A tryptophan sits next to a phenylalanine on the strands of the target, an Imm33 domain-containing immunity protein from Actinomycetes. The binder is an antibody Fv that covers this aromatic patch and the loops around it.

Target sequence: MTQRPEYLEGAGGVIASRRILDGTARLAWAVRERSVNPQDNGWRFFSDADDDEYLNDASNLAVADFNTVARIEPAVIGIYSLPVGADLQLVRDGDRRRWVDNHTGAEVAL

Starting design: VH: QVQLVQSGAEVKKPGASVKVSCKASGYTDTSQGVNWMRQAPGQGLEWMGWIKLDNGKTTYADKFQGRVTFTLDTSISTAYMELSRLRSDDTAVYYCARDFSFVIRMLYYWGQGTLVTVSS VL: DVVMTQSPLSLPVTLGQPASISCRSSQSHDSSDGLTFLHWYLQKPGQSPQLLIYLVSLRASGVPDRFSGSGSGTDFTLKISRVEAEDVGVYYCMQVLKGLYTFGQGTKLEIK

A model of the two together, with the target as the first chain:
């Protein structure tokens, strides 16, 4: 009954909170910024437990394949193509996921 | 393109204060800090501290604690560094720099530098 | 306080020959598979510093592939496989640890 998460061929690399990658907290926040090199797709993913002190410590962050994060939280697949400048909150209503744009407060139409 | 433009060179007497400005243009779509560095003539780079753009929180390097103040005027996209009780060994080029990444702490955009000369 | 120690401080090199610059941190970076905020900058004569290598080993945009970085823990190395005249300047390593930015003393690269 296990279903493999969707995967985006050539999606590139991201930076993610270790709490997401280790499974100790849930992905809650996504930002897309300019890529620093061609392998970096610009996505940055943070957990619901991350504060400024946590994020200022490089040991708490990791470079990961976008598809590694997508296996953990498939909702990131739907936002992949949003442009640089995206700043989004992941809201969970039971098993349903929706993204809210932090700039406007509105749900993102995907 | 992002540009950081600093205020012009200054000549000060010992005991005075100096306030250097750093104006950003062209790009501002991530929440980050403005870092301040200095470089005495013929010497290396020295980090003075950082001010976070979204809440104004400051971190000062221990050497400058109590003598340096960072401020922001977000209405004109400008950061300021004020150094008080100047001594002759404060003669240096002062730089501002900003990260361009929300999470990767690196100094990507640099101002052109401001020479501050402290002499009697 | 973190101390970053570069070696050598002066590096005369013949054009076309390799160069290597060492950077040692007084405090360990504790993740071998995560982010290490260890960066290299080049300050060419009369210019502001410019980012060369970030996160230990990644080249900034426009940096030639003759530049490479490596290292882990407390020990990091910048290598130039073949020095060119445009590589003249002062090289700095810089670490960010717990929100504190620390530069090495600089290595002046010159063509002999």
């Amino acid at each position: 009954m296990t279903q493999r998460p969707e995967y985006l061929e050539g999606a590139g690399g991201v930076i993610a909170s270790r709490r997401i990658l280790d499974g100790t907290a849930r992905l809650a926040w996504a930002v897309r910024e300019r890529s620093v090199n061609p392998q970096d797709n610009g996505w940055r993913f943070f957990s619901d437990a991350d504060d400024d002190e946590y994020l200022n410590d490089a040991s708490n962050l990791a470079v990961a394949d976008f598809n590694t994060v997508a296996r953990i939280e498939p909702a990131v697949i739907g936002i992949y193509s949003l442009p640089v400048g995206a700043d989004l909150q992941l809201v969970r209503d039971g098993d349903r996921r929706r993204w809210v744009d932090n700039h406007t407060g509105a749900e993102v139409a995907l | 393109q992002v540009q950081l433009v600093q205020s012009g060179a200054e000549v000060k007497k010992p005991g005075a204060s100096v306030k250097v400005s750093c104006k950003a243009s062209g790009y501002t779509d991530t929440s980050q800090g403005v870092n301040w560095m200095r470089q005495a003539p013929g010497q290396g780079l020295e980090w003075m501290g950082w001010i976070k753009l979204d809440n104004g929180k400051t971190t000062y390097a221990d050497k400058f604690q109590g003598r340096v103040t960072f401020t922001l005027d977000t209405s004109i996209s400008t950061a300021y560094m004020e150094l008080s009780r100047l001594r002759s060994d404060d003669t240096a080029v002062y730089y501002c720099a900003r990260d361009f990444s929300f999470v990767i702490r690196m100094l990507y955009y640099w101002g052109q530098g401001t020479l501050v000369t402290v002499s009697s | 306080d973190v101390v970053m120690t570069q070696s050598p401080l002066s590096l005369p090199v013949t054009l076309g020959q390799p160069a290597s610059i060492s950077c040692r941190s007084s405090q360990s970076h504790d993740s071998s598979d995560g982010l290490t905020f260890l960066h290299w900058y080049l300050q060419k004569p009369g210019q502001s510093p410019q980012l060369l290598i970030y996160l230990v080993s990644l080249r900034a945009s426009g940096v030639p592939d003759r530049f490479s970085g490596s290292g882990s823990g407390t020990d990091f190395t910048l290598k130039i496989s073949r020095v060119e005249a445009e590589d003249v300047g002062v090289y700095y390593c810089m670490q960010v640890l717990k929100g504190l930015y620390t530069f090495g003393q600089g290595t002046k690269l010159e063509i002999k």

All structures and outcomes here are a computational model's predictions, plausible but never checked by experiment. Numbering runs sequentially along each chain, and binder residues are marked VH or VL.

At the start, CDR-H3 lays VH Phe102 against target Trp29 and Phe46, while CDR-L1 reaches target Arg18. Each candidate is made from and compared with the parent, the best design so far.

What happens with phenylalanine in place of VH Asp29, in CDR-H1?

Result: The mutation is predicted to be tolerated, with no clear gain, so the parent stays. Neither side chain makes a lasting contact with the target. Elsewhere, VH Asn55 gains a hydrogen bond to target Asp52, while VH Ile104 leaves target Ile15 and VL Tyr54 loses its hydrogen bond to the target Val36 backbone.

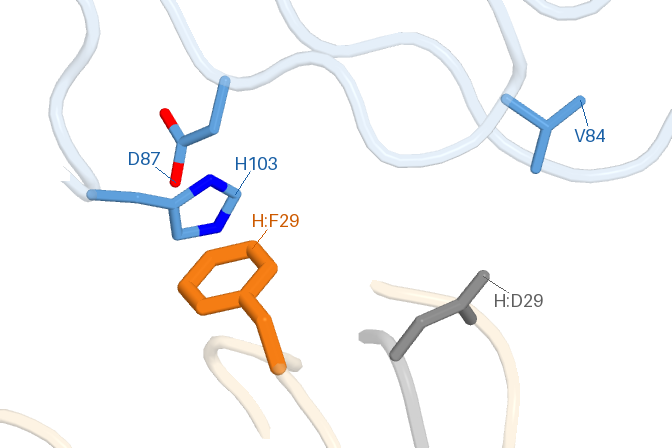
Phenylalanine (orange) in place of VH Asp29 (gray), with target Val84, Asp87 and His103 (blue). Throughout, dashed lines are the polar contacts of just the one model drawn; the text follows the consensus of the predictions, so the two can differ.

How does CDR-H3 respond to tryptophan in place of VH Ser101 and histidine in place of VH Phe102?

Result: This candidate scores far below the parent. Both original residues hydrogen-bond to target Glu33, the phenylalanine through its backbone, while its ring rests on the aromatic patch. The candidate cannot be placed reliably on the target. Crowding by tryptophan or the greater polarity of histidine could be responsible.

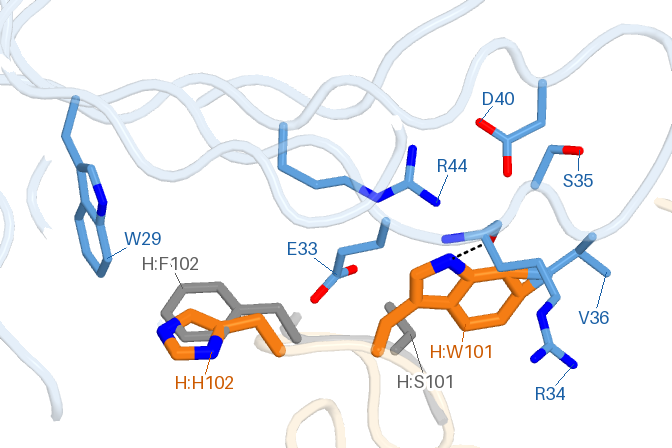
Tryptophan and histidine in place of VH Ser101 and Phe102, with target Trp29, Glu33 and Arg34.

What about phenylalanine in place of the neighbouring VH Val103?

Result: The candidate scores level with the parent and is not kept. The ring retains valine's packing against target Arg44 and Phe46, but not Ile15. Hydrogen bonds form from VL to target Ala58 and Asn37, perhaps offsetting the loss of one to target Val36 and of a salt bridge to target Asp57.

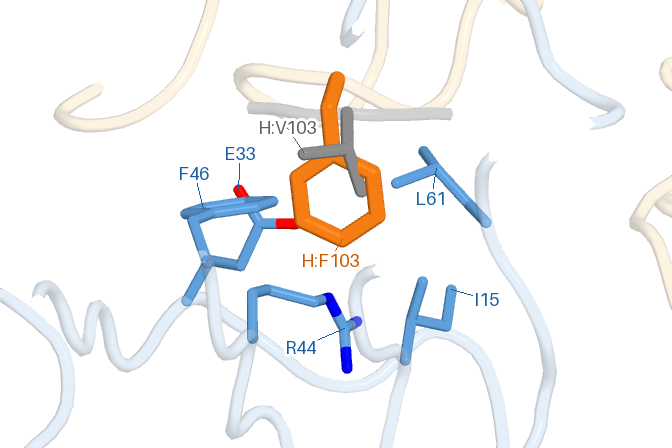
Phenylalanine in place of VH Val103, with target Ile15, Arg44 and Phe46.

What follows from histidine in place of both VH Thr30 and VH Ser101?

Result: The pair is predicted to be damaging. The threonine only grazes target Glu33, whereas the serine hydrogen-bonds to it. Replacing that small hydroxyl side chain seems the likelier cause, though the mutations are not separated and the new binding geometry is uncertain.

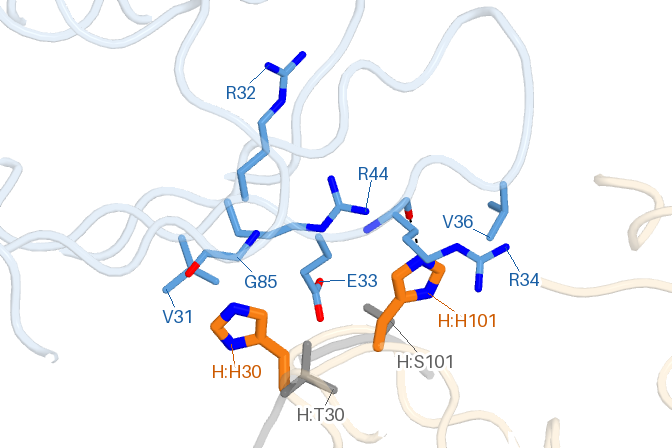
Histidines in place of VH Thr30 and Ser101, with target Arg32, Glu33 and Arg34.

How does a candidate fare with arginine in place of VH Ser31, proline in place of VL Asp33 and valine in place of VL Leu35?

Result: It is predicted to bind better and becomes the parent. Where the CDR-H1 serine has no stable partner, arginine forms a salt bridge with target Asp87. In CDR-L1, valine keeps leucine's packing against target Leu61 and Ala62. Proline gives up the salt bridge to target Arg18, which also loses its hydrogen bond from VL Ser31. The new charge pair may outweigh these losses.

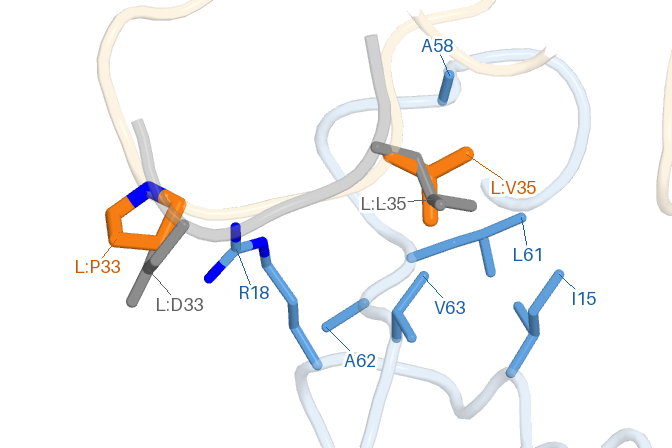
Valine and proline in place of VL Leu35 and Asp33, with target Arg18, Leu61 and Ala62.

What does asparagine do in place of VH Arg31?

Result: The candidate scores below the parent. Short, neutral asparagine cannot reproduce the salt bridge to target Asp87, and no dependable complex emerges. This single mutation supports the idea that the arginine itself contributes.

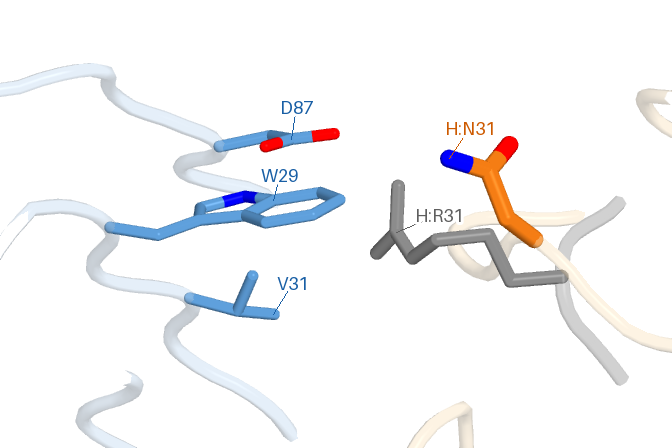
Asparagine in place of VH Arg31, with target Trp29, Val31 and Asp87.

What is the effect of lysine in place of VH Phe102, with aspartate in place of both VL Pro33 and VL Gly34?

Result: Predicted binding is far worse. The two VL residues only brush target Arg18 in the parent, but the phenylalanine nestles against target Trp29, Val31 and Phe46. A charge probably suits that hydrophobic surface poorly, although the candidate's own contacts are unresolved.

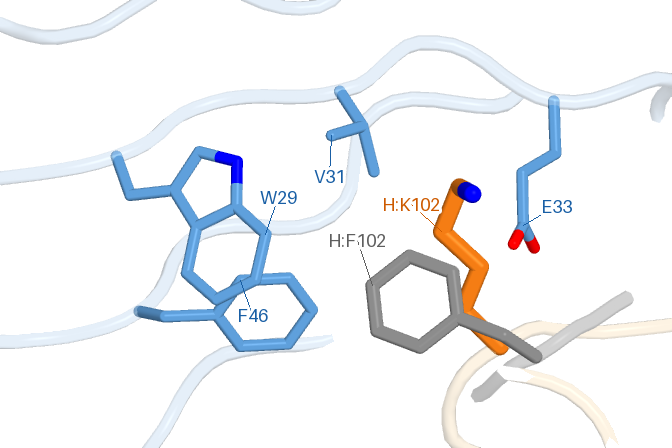
Lysine in place of VH Phe102, with target Trp29, Val31 and Phe46.

What about serine in place of VH Arg31 and tyrosine in place of VH Phe102?

Result: Together they are predicted to be very damaging. Serine removes the charge that pairs with target Asp87, and tyrosine adds a hydroxyl that may fit badly near target Trp29 and Phe46. With two mutations and no trustworthy structure, tyrosine's share is unknown.

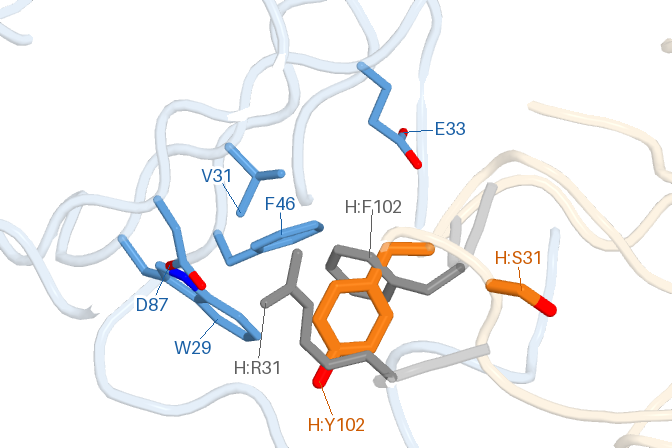
Tyrosine and serine in place of VH Phe102 and Arg31, with target Trp29, Phe46 and Asp87.

What happens with tryptophan in place of VH Val103 and glutamate in place of VL Pro33?

Result: The candidate scores far below the parent. Valine fits among target Ile15, Glu33, Arg44 and Phe46, while proline hardly meets target Arg18. Phenylalanine is tolerated at VH 103 in the starting design, so tryptophan may exceed the available room. The model settles on no clear arrangement, however, and glutamate could also contribute.

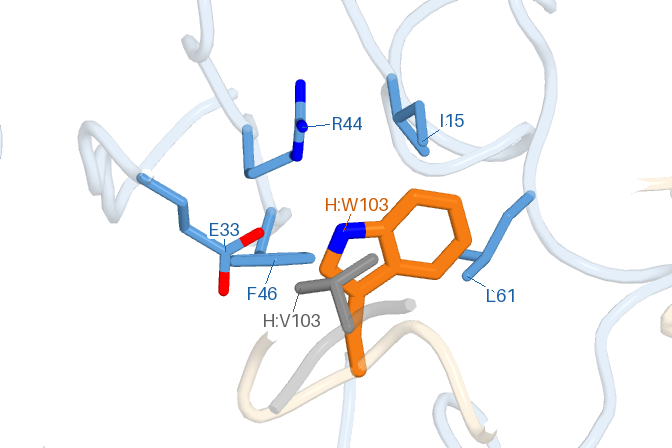
Tryptophan in place of VH Val103, overlaid on the parent's pose, with target Ile15, Arg44 and Phe46.

How do lysine in place of VH Arg105 and aspartate in place of VL Pro33 affect the design?

Result: The combination is predicted to be strongly advantageous, and both mutations pass into the new parent. Aspartate restores the salt bridge to target Arg18 and makes a backbone hydrogen bond with target Val63, a pairing that proline, lacking an amide hydrogen, may hinder. Lysine only skims target Asn56, to which arginine hydrogen-bonds. Elsewhere, VL Ser31 regains target Arg18, VH Lys52 meets target Asp52, and the VH Val103 backbone bonds to target Glu33. The contacts point to aspartate, but neither mutation is tested alone.

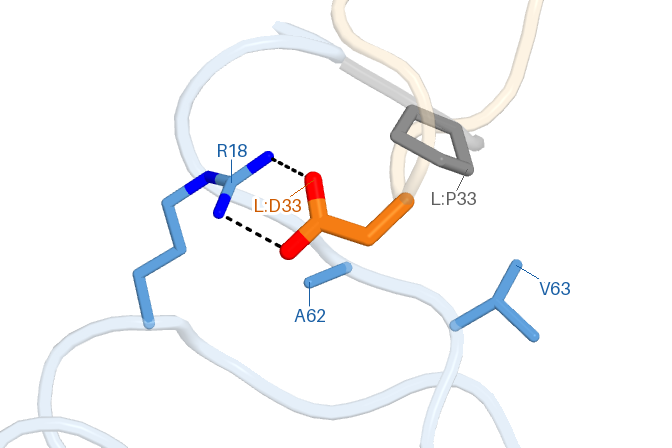
Aspartate in place of VL Pro33, with the old binder overlaid on the new pose beside target Arg18, Ala62 and Val63.

What comes of serine in place of VH Arg31, arginine in place of VH Lys52 and aspartate in place of VL Ser31?

Result: This candidate is predicted to bind much worse. In the parent, VH Arg31 leans on target Trp29 and pairs with target Asp87, the CDR-H2 lysine forms a salt bridge with target Asp52, and VL Ser31 hydrogen-bonds to target Arg18. Disturbing these polar links together may explain why the binder's position becomes uncertain.

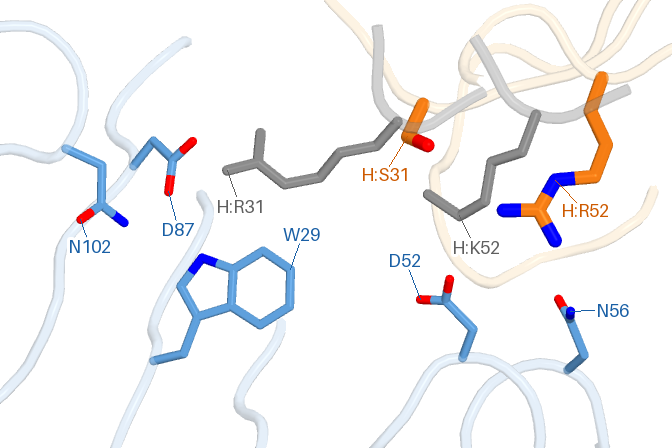
Arginine and serine in place of VH Lys52 and Arg31, with target Trp29, Asp52 and Asp87.

What about lysine in place of VH Arg31, with asparagine in place of both VH Phe102 and VH Lys105?

Result: The set scores far below the parent. Lysine preserves the charge facing target Asp87, and VH Lys105 has little contact with target Asn56 to lose. That leaves the missing ring on the aromatic patch as the main suspect, without a reliable structure to confirm it.

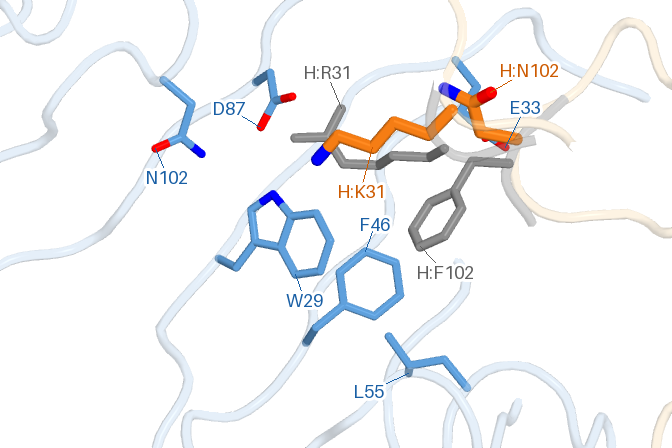
Asparagine and lysine in place of VH Phe102 and Arg31, overlaid on the parent's pose, with target Trp29, Phe46 and Asp87.

What does arginine do in place of VH Phe102?

Result: On its own, this mutation is predicted to be severely damaging. It exchanges the ring lying against target Trp29 and Phe46 for a flexible, charged side chain, and no convincing complex remains. Although arginine can stack on aromatic rings, this patch appears to prefer a nonpolar partner.

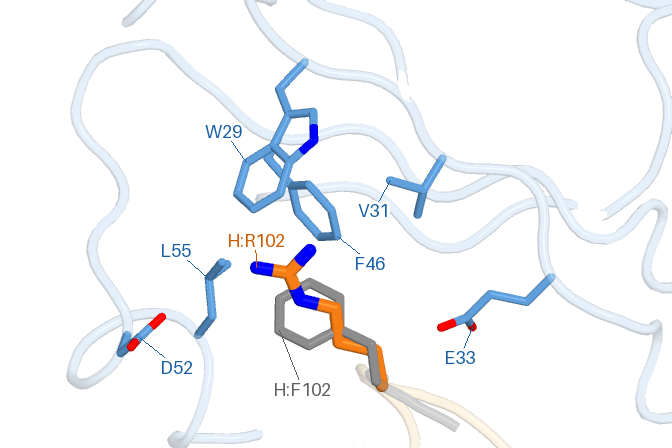
Arginine in place of VH Phe102, with target Trp29, Phe46 and Leu55.

How does the current parent respond to phenylalanine in place of VH Asp29?

Result: The candidate scores above the parent and replaces it. Neither residue holds a steady contact with the target, so the contacts do not explain the gain. The same mutation is neutral in the starting design, suggesting that its effect depends on the surrounding sequence.

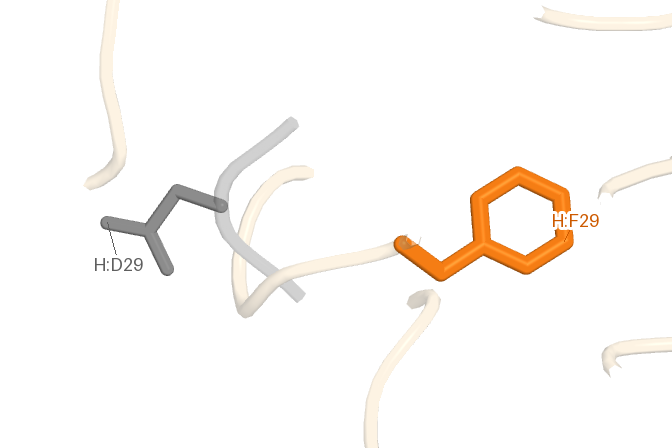
Phenylalanine in place of VH Asp29, with the old binder overlaid on the new pose and no target residue near enough to draw.

What follows from valine in place of VH Phe102 and serine in place of VL Phe37?

Result: Binding is predicted to be far worse. The parent's VH ring touches target Trp29, Phe46 and Leu55, and its VL ring rests on target Ala58. Valine is hydrophobic but may be too short to span the patch. The new geometry is unclear, and losing either ring could matter.

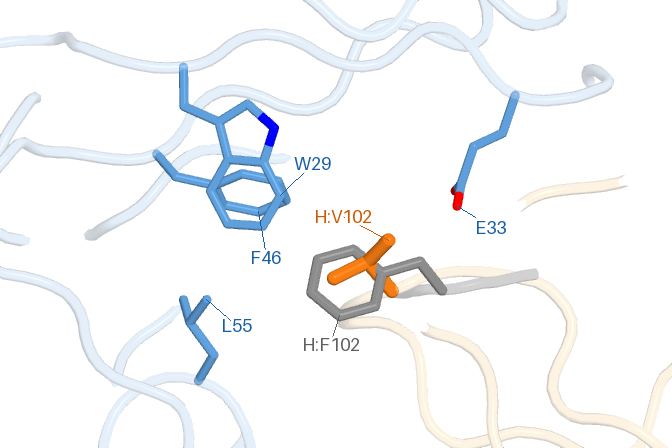
Valine in place of VH Phe102, with target Trp29, Phe46 and Leu55.

What is the effect of threonine in place of VH Ser101, glutamate in place of VH Phe102 and proline in place of VL Asp33?

Result: The candidate scores far below the parent. The mutations alter the hydrogen-bond partner of target Glu33, offer a negative charge to the aromatic patch, and remove the aspartate that engages target Arg18, Ala62 and Val63. The complex is poorly defined, and any of the three could contribute.

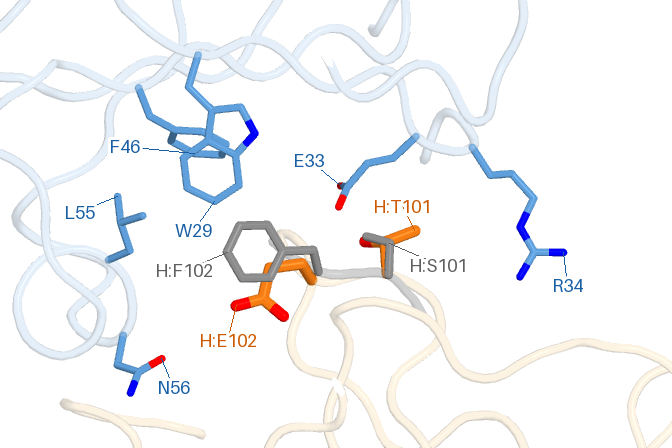
Glutamate and threonine in place of VH Phe102 and Ser101, overlaid on the parent's pose, with target Trp29, Glu33 and Phe46.

The best design overall scores far above the start and has a confidently predicted interface. It carries phenylalanine in place of VH Asp29, arginine in place of VH Ser31, lysine in place of VH Arg105 and valine in place of VL Leu35.

Final design: VH: QVQLVQSGAEVKKPGASVKVSCKASGYTFTRQGVNWMRQAPGQGLEWMGWIKLDNGKTTYADKFQGRVTFTLDTSISTAYMELSRLRSDDTAVYYCARDFSFVIKMLYYWGQGTLVTVSS VL: DVVMTQSPLSLPVTLGQPASISCRSSQSHDSSDGVTFLHWYLQKPGQSPQLLIYLVSLRASGVPDRFSGSGSGTDFTLKISRVEAEDVGVYYCMQVLKGLYTFGQGTKLEIK

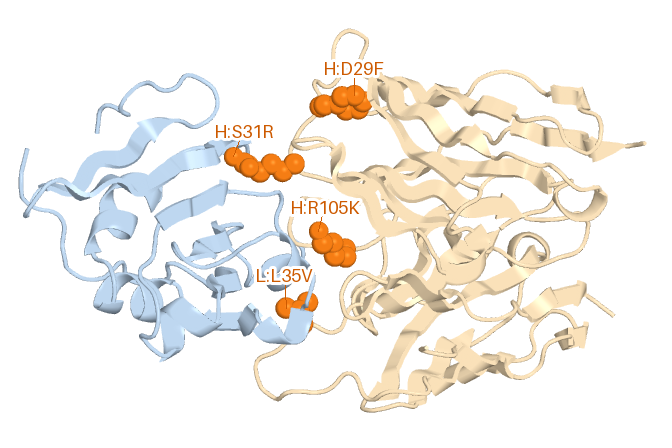
The whole final complex, with the target pale blue, the binder pale orange and side chains that differ from the start as orange spheres.

For this target, the predictions favor a hydrophobic CDR-H3 centre surrounded by complementary charges. At the centre, they favor phenylalanine at VH 102 against target Trp29, Phe46 and Leu55, a small hydrogen-bonding serine at VH 101 for target Glu33, and a hydrophobic residue such as valine at VH 103. VH Phe100, VH Ile104 and VL Tyr54 cover target Val36, though none is varied.

Around the edge, they favor arginine at VH 31 for target Asp87, and aspartate at VL 33 with serine at VL 31 for target Arg18. Phenylalanine at VH 29 helps in the improved background without a direct contact.

The clearest things to avoid are arginine at VH 102 and asparagine at VH 31, each predicted to be damaging alone. Other replacements at VH 102, larger residues at VH 101 and tryptophan at VH 103 also look unfavorable, though that evidence comes only from combined mutations.